# A nanobody against a bacterial SCP2 sterol-binding domain

The site on this SCP2 sterol-binding domain-containing protein from Pseudomonadota poses a mixed chemical problem. Helices present leucine, isoleucine and methionine side chains, with charged residues and exposed backbone close by. A binder has to cover the hydrophobic surface without stranding those polar groups away from water.

Target sequence: MSPRELLHQLPSVFNKVAAGPLRCTIQFIASESAYVTVADGTCTVCDGTAPDADLVVTLSDKYLVELLKGKLNPAIGLMLRKLKAEGNLDLGMSLTSLFDFSKL

Starting nanobody: DVQLVESGGGLVQPGGSLRLSCAASGDTKGIALTGWYRQAPGKQRELVATISRFGETHYADSVKGRFTISRDNAKNTVYLQMNSLRPEDTAVYYCNAIRSRRKRPAEHYWGQGTLVTVSS

Computed backbone of the complex, before any changes:
């Protein structure tokens, strides 16, 4: 399954209780770009570039697949430079709380 | 700018313990993630442990159960408690911190390292 296809499955593993009142946009940049919007207890995914993302994560397709399948922790990815991040890094650290990557 | 200063390294016998400290100074607001790396002679630098601003931790498999990373926010200091030390833990230990930056990629800051030698 491609990284883009995996990203579009994020709503199916979204933890709305963990998200609570959170409102954010997270941009993923790989060979194809998509962004995830969390708002009002819902999660949506759009292809392309968000107008104003709170966090921008750039990584290879390989590492994006690993991240989405729970094989690469976001903090470890950042420390090992397997991903680059810009913006609110606390959102990046929250990804494993917001989404159950074990189910992808 | 962020400056990181490691301390607490030294010579210890196998089975012993050491506590490393990483004191951060300068513009420390926005540090999201701090970690310890080590580099043994002739080997690549490897990640040992990380701690997030909110206390979430991760460890390399080789140190799980023996090392504990912790944070004292009042002192801007991160610690690595190393127990049950083995000769293969001998390395220079480096502190690393990652600071959030609006509209620019986050950057890594490094200390100069502290030597840990585990030897009979």
């Amino acid at each position: 399954m491609s990284p883009r296809e995996l990203l579009h499955q994020l709503p199916s593993v979204f933890n709305k209780v963990a998200a609570g009142p959170l409102r954010c946009t997270i941009q993923f940049i790989a060979s194809e770009s998509a962004y995830v919007t969390v708002a009002d207890g819902t999660c949506t995914v759009c292809d392309g570039t968000a107008p104003d993302a709170d966090l921008v994560v750039t990584l290879s397709d390989k590492y994006l697949v690993e991240l989405l399948k729970g094989k690469l922790n976001p903090a470890i990815g950042l420390m090992l430079r397997k991903l680059k991040a810009e913006g609110n890094l606390d959102l990046g650290m929250s990804l494993t709380s917001l989404f159950d990557f074990s189910k992808l | 700018d962020v400056q990181l200063v490691e301390s607490g390294g030294g010579l210890v016998q196998p089975g012993g313990s050491l506590r490393l400290s990483c004191a951060a100074s300068g513009d420390t607001k926005g540090i999201a993630l701090t970690g310890w790396y080590r580099q043994a002679p002739g080997k690549q630098r490897e990640l040992v442990a990380t701690i997030s601003r909110f206390g979430e931790t991760h460890y390399a498999d080789s140190v799980k159960g023996r090392f504990t990373i912790s944070r004292d926010n009042a002192k801007n200091t991160v610690y690595l408690q190393m127990n049950s030390l083995r000769p293969e833990d001998t390395a220079v230990y480096y502190c690393n911190a990652i600071r959030s930056r609006r509209k620019r990629p986050a950057e890594h800051y490094w200390g100069q390292g502290t030597l840990v030698t585990v030897s009979s």

All structures and binding outcomes here are computational estimates, and none has been measured. Numbering is sequential along each chain and follows no antibody scheme.

In the starting design, the binder's Leu33, Tyr37, Leu47, Thr50 and Ile98 gather around target Met79. CDR3 hydrogen-bonds along target Ala85 to Gly87, and Arg53 in CDR2 forms a salt bridge with target Asp90. Each variant is compared with the parent, the best design up to that point. Edited positions always belong to the binder.

## The face against target Met79

Gly35Ala + Arg99Gln ranks level with the parent in silico and is not kept. Gly35 in CDR1 only grazes target Met79, whereas alanine's methyl group packs against it. However, the binder's Thr50 and Asn96 lose their packing on that methionine, and His108 loses its hydrogen bond to the target Leu78 backbone, so gains and losses may cancel. Position 99 in CDR3 just brushes target Leu89 with either side chain.

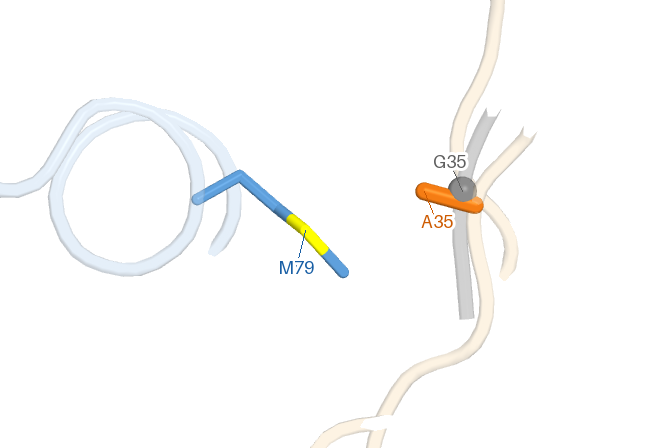
Gly35Ala beside target Met79, with the old side chain in gray, the new one in orange and target residues in blue. The close-ups each come from a single predicted structure, whose polar contacts are dashed; the discussion ignores those that don't recur across predictions.

Gly35Tyr + His58Gln comes out far behind in the prediction, with no reliable binding arrangement. In the parent, His58 in CDR2 hydrogen-bonds to target Asn73 and packs on it and on target Ile76. Glutamine is similar in size and polarity, while tyrosine adds a whole ring beside target Met79. Crowding at position 35 is plausible, though the pair does not isolate it.

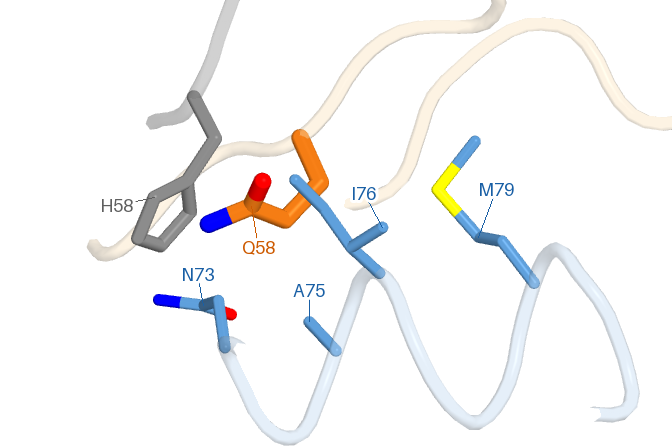
His58Gln with target Asn73, Ala75, Ile76 and Met79.

Leu33Met underperforms heavily in silico, and the complex cannot be modelled with confidence. Leu33 in CDR1 packs among target Ala75, Met79 and Met93. Methionine is also hydrophobic, but it is longer, unbranched and more flexible, which suggests that this spot depends on leucine's shape.

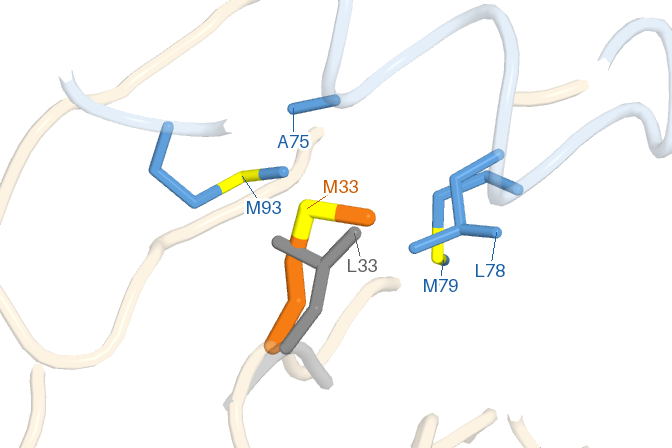
Leu33Met among target Ala75, Leu78, Met79 and Met93.

## CDR3 and the polar rim

Ser100Glu + His108Glu outperforms the parent in silico and replaces it. His108 packs on target Met79 and Arg81 and hydrogen-bonds to the target Leu78 backbone; glutamate trades these for a salt bridge with Arg81. At position 100, packing on target Leu89 persists, and the hydrogen bond moves from the backbone of target Gly87 to that of Leu89. Glu100 also brings a negative charge near target Asp90, while the binder's Asn96 and Ala106 lose some packing. The salt bridge looks the likelier benefit, but the edits arrive together.

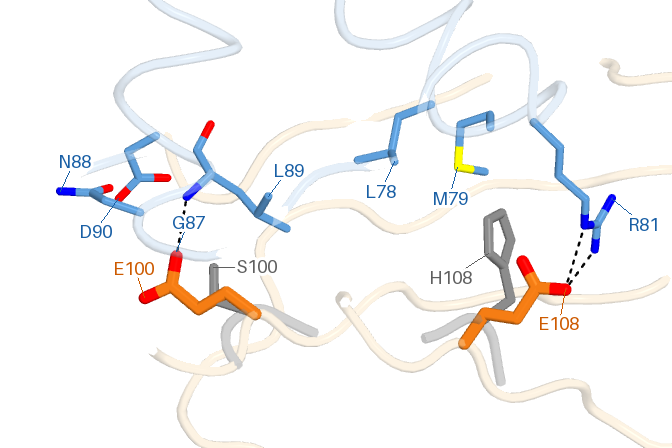
Ser100Glu + His108Glu with target Leu78, Met79, Arg81 and Gly87 to Asp90.

With Arg99Ile + Pro105Asn, the design ranks far worse and has no dependable predicted placement. Arg99 has little contact to lose, but Pro105 packs on target Glu86. Proline also restricts the backbone, so replacing it may loosen the stretch of CDR3 that pairs with the target's strand.

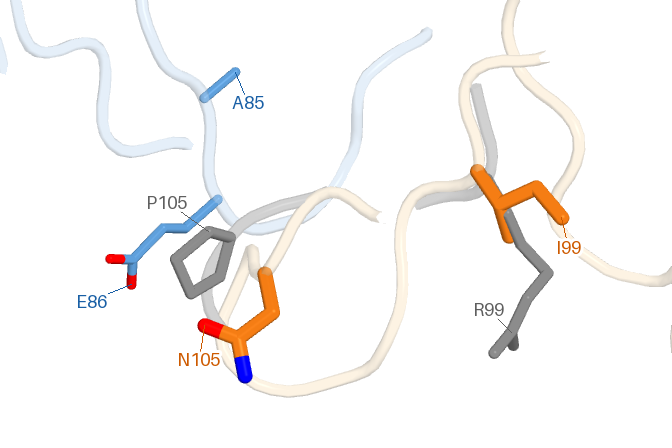
Pro105Asn and Arg99Ile laid onto the parent's pose, near target Ala85 and Glu86.

His58Ile + Glu108Gln falls far behind in the prediction. Ile58 still packs on target Asn73 but no longer on Ile76. Neutral Gln108 cannot form the salt bridge and merely skims target Leu78, Met79 and Arg81. The binder's Leu47 also comes away from target Met79 and Leu80. Asn96 and Ala106 regain their packing and Glu100 is no longer close to target Asp90, but this apparently does not compensate.

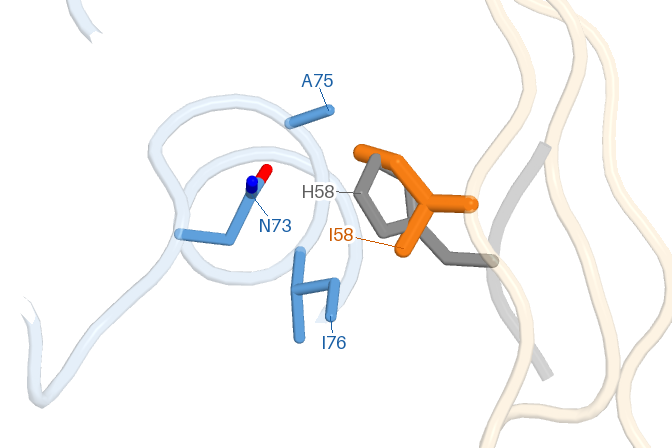
His58Ile with target Asn73, Ala75 and Ile76.

Arg53His + Lys103Arg makes no clear difference in silico, so the parent stays. His53 replaces the salt bridge to target Asp90 with a hydrogen bond and packing. Arg103 forms a salt bridge with target Asp52, which lysine only approaches in this parent, and the binder's Ala106 packs on target Leu89 again. One ion pair may simply offset the other.

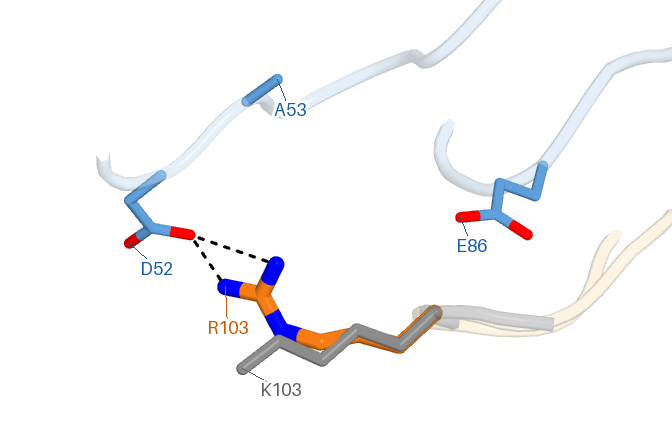
Lys103Arg with target Asp52, Ala53 and Glu86.

Leu33Trp + Glu108Asp ranks far worse in the prediction, leaving the binder's position uncertain. Tryptophan needs much more room than the leucine that now sits among target Ala75, Leu78, Met79 and Met93. Aspartate keeps the charge but has less reach toward target Arg81. Either could contribute, though Leu33Met has already shown position 33 to be sensitive.

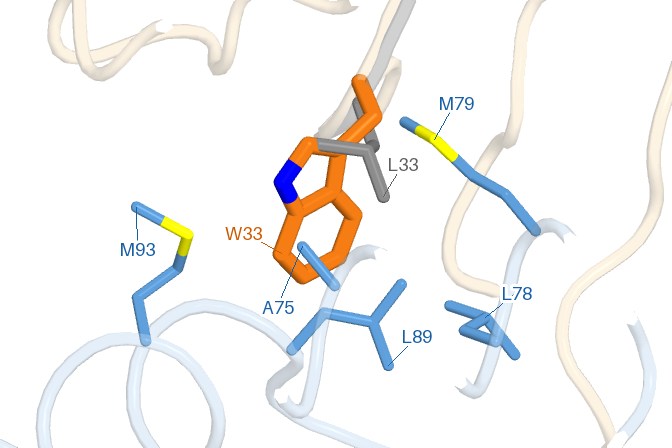
Leu33Trp among target Ala75, Leu78, Met79, Leu89 and Met93.

Glu56Ala + Pro105Met also underperforms by a wide margin in silico, with no trustworthy model of the complex. Glu56 in CDR2 makes only glancing contact with target Met93. Both the polar and the hydrophobic replacement of Pro105 accompany a steep drop, consistent with a need for its rigid ring, although neither is tested alone.

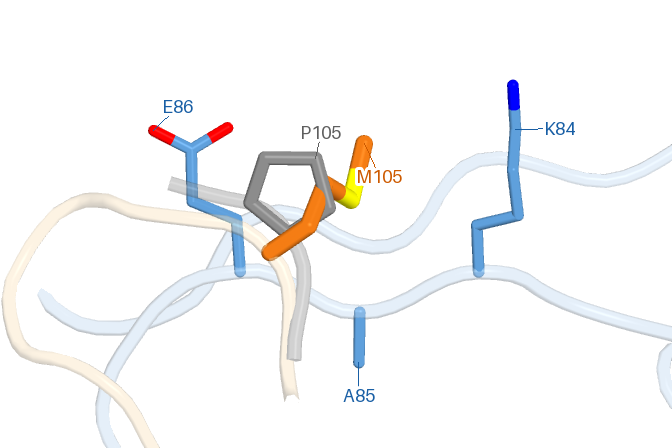
Pro105Met beside target Lys84, Ala85 and Glu86.

## The hydrophobic patch and its flanking loops

His58Gln + Ile98Phe comes out ahead in the prediction and becomes the parent. Gln58 keeps histidine's packing on target Asn73 and Ile76. Phe98 in CDR3 meets target Leu78 and Met79 as isoleucine does, but its broad ring may cover them more fully. Elsewhere, the binder's Ser52 gains packing on target Met93, Arg53 on Asp90 and Ala106 on Leu89. Credit cannot be divided between the edits, but the tolerance of Gln58 here points to Gly35Tyr as the trouble in their earlier pairing.

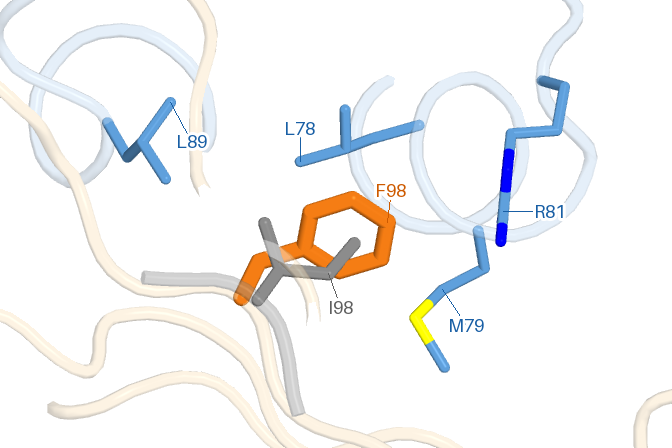
Ile98Phe with target Leu78, Met79, Arg81 and Leu89.

For Arg53His + Glu100Phe, the predicted ranking is far worse. Phe100 packs on target Leu78, Ala85, Leu89 and Met93, but gives up the hydrogen bond to the Leu89 backbone. His53 hydrogen-bonds to target Asp90 and packs on Leu89, losing the salt bridge. Since His53 is tolerated alongside Arg103, suspicion falls on the ring at position 100, which may leave target backbone without a polar partner. More hydrophobic contact does not guarantee a better design.

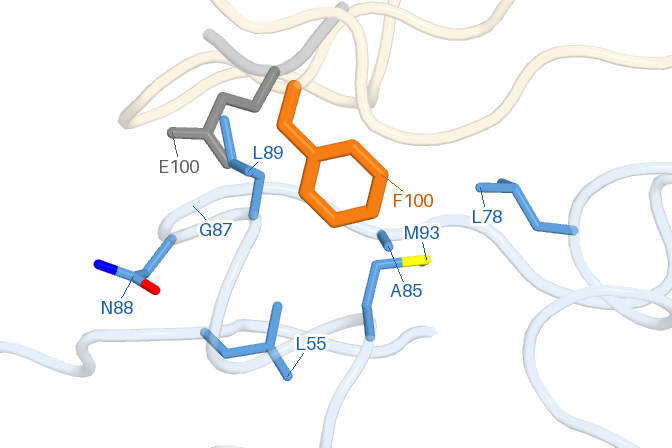
Glu100Phe among target Leu55, Leu78, Ala85, Gly87, Asn88, Leu89 and Met93.

Gly30Arg leaves the in silico ranking essentially unchanged and is dropped. Neither residue makes lasting contact with the target from this part of CDR1, so the added charge has no evident partner.

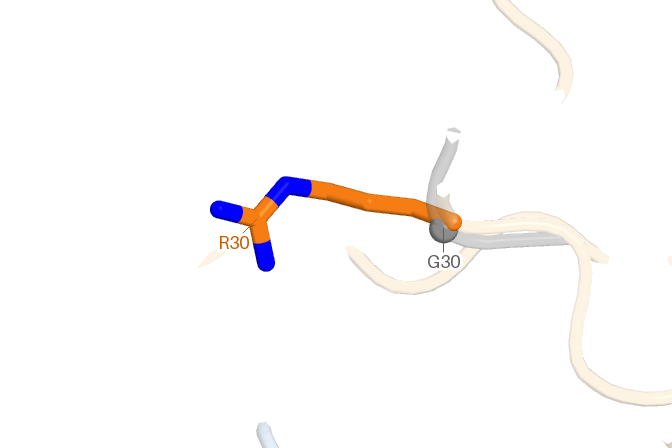
Gly30Arg, with no target residue close enough to be drawn.

Asn96Met + Arg104Asn neither gains nor loses ground in the prediction, and the parent stands. Met96 in CDR3 packs on target Met79, which asparagine only grazes. Asn104 hydrogen-bonds through its backbone to target Glu86, where Arg104 lies loosely along Ala85 to Gly87. Extra contact with an already well-surrounded methionine may add little.

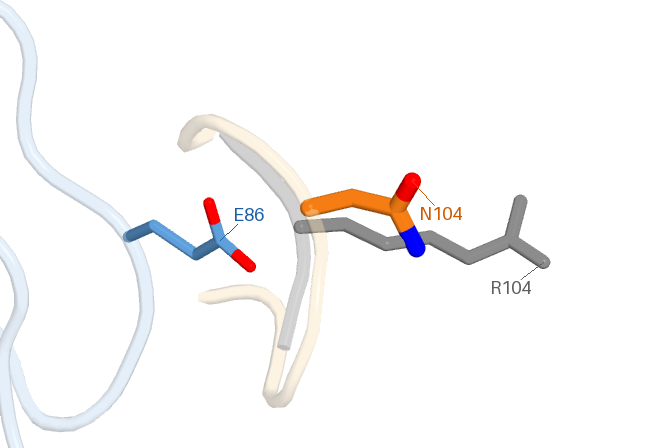
Arg104Asn beside target Glu86.

## Along target Glu86 to Asp90

Arg53Lys ranks worse in silico. Lysine keeps both the packing and the salt bridge with target Asp90, so the contacts do not explain the loss. A flat group able to hydrogen-bond, which arginine and histidine share, may suit this spot better than lysine's amine.

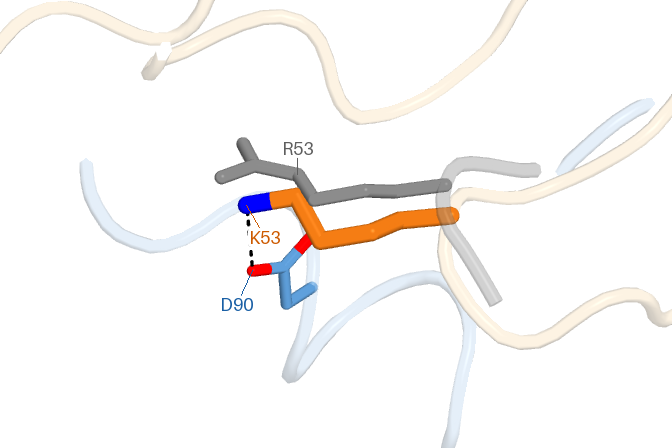
Arg53Lys beside target Asp90.

Arg104His performs on a par with the parent in the prediction and is not adopted. Like asparagine, histidine hydrogen-bonds to target Glu86 through its backbone. Position 104 appears to contribute mainly through its main chain, leaving some freedom in the side chain.

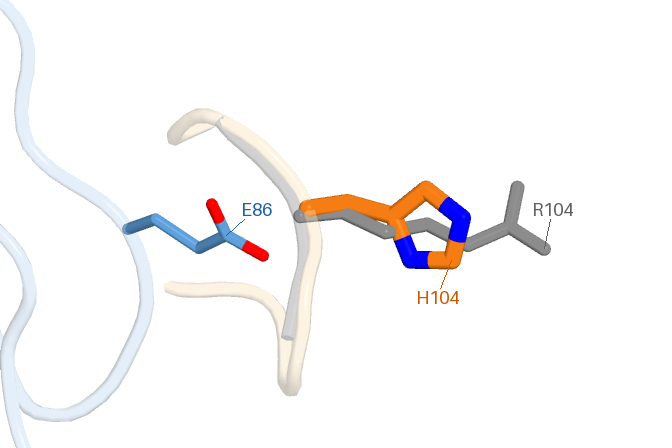
Arg104His beside target Glu86.

Glu100Ser, a return to the starting residue, outperforms the parent in silico and is carried forward. Serine keeps the packing and backbone hydrogen bond at target Leu89, adds a hydrogen bond to the target Gly87 backbone, and removes the like charge near target Asp90. The binder's Arg104 also gains a backbone-to-backbone bond with Gly87. A small neutral hydroxyl seems to suit this turn, which suggests that His108Glu drove the earlier paired gain.

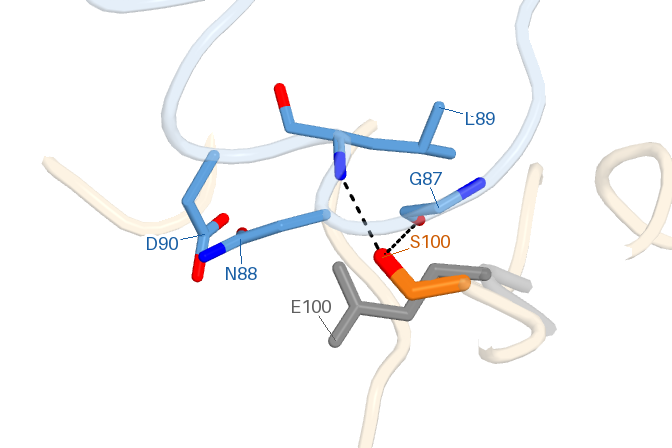
Glu100Ser with target Gly87, Asn88, Leu89 and Asp90.

## Around target Leu78 and Met79

Gly35Lys + Arg102Tyr lands far behind in the prediction, with no convincing bound arrangement. Arg102 in CDR3 has no steady target contact, though an effect on loop shape is possible. Lysine puts a long, charged chain beside hydrophobic target Met79. Together with the alanine and tyrosine variants, this suggests that position 35 has room only for something small.

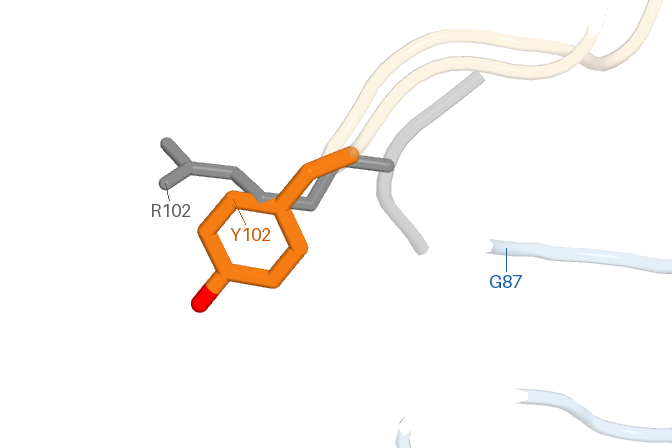
Arg102Tyr laid onto the parent's pose, near target Gly87.

Thr50Leu + Phe98Tyr ranks far worse in silico. Leu50 in CDR2 extends threonine's contact with target Met79 to Ala75 and Ile76, and Tyr98 still packs on target Leu78 and Met79. The only contact lost is between the binder's Leu33 and target Leu78, which hardly accounts for so large a drop. Leucine may crowd the helix, or the tyrosine hydroxyl may sit poorly against hydrophobic surface.

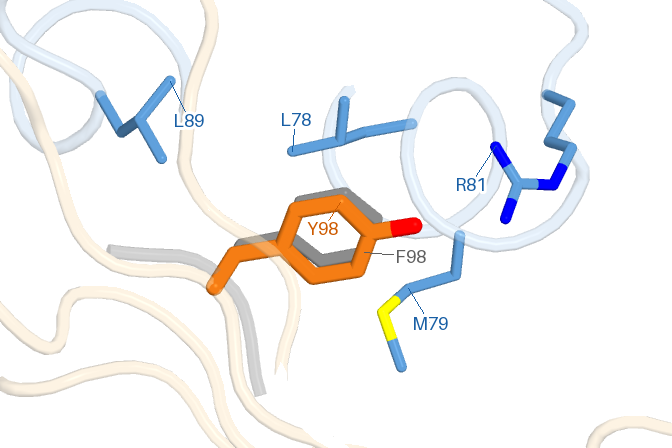
Phe98Tyr with target Leu78, Met79, Arg81 and Leu89.

## The interface as a whole

The best design carries His58Gln + Ile98Phe + His108Glu, with serine restored at position 100. It ranks far better than the start in silico, and its interface is predicted with confidence.

Final sequence: DVQLVESGGGLVQPGGSLRLSCAASGDTKGIALTGWYRQAPGKQRELVATISRFGETQYADSVKGRFTISRDNAKNTVYLQMNSLRPEDTAVYYCNAFRSRRKRPAEEYWGQGTLVTVSS

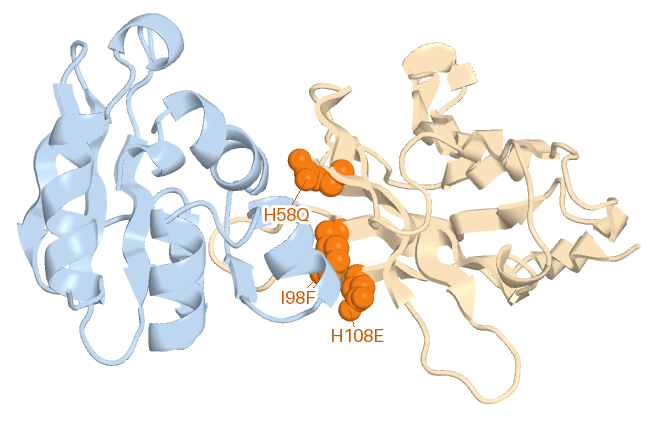
The final complex, with the target in pale blue, the binder in pale orange and side chains that differ from the start as orange spheres.

The predictions favor a close hydrophobic fit around target Met79 and its neighbors Leu78, Leu80 and Met93. On the binder, that means leucine at 33, phenylalanine at 98 and glycine or alanine at 35, supported by Leu47, Thr50 and Tyr37, which also hydrogen-bonds to the Met79 backbone. Gln58 covers target Asn73 and Ile76.

At the rim, they favor complementary charges: Glu108 facing target Arg81, Arg53 facing target Asp90, and a basic residue at 103 near target Asp52. Along target Ala85 to Leu89, they favor backbone pairing by the binder's Arg101, Arg104 and Ala106, with a small, neutral serine at 100 and proline retained at 105.

The predictions argue against reshaping Leu33, using lysine at 53, or placing an acid at 100 beside target Asp90. On the weaker evidence of paired edits, they also disfavor bulk at 35 or 100, replacing Pro105, neutralizing or shortening Glu108, and combining Leu50 with Tyr98.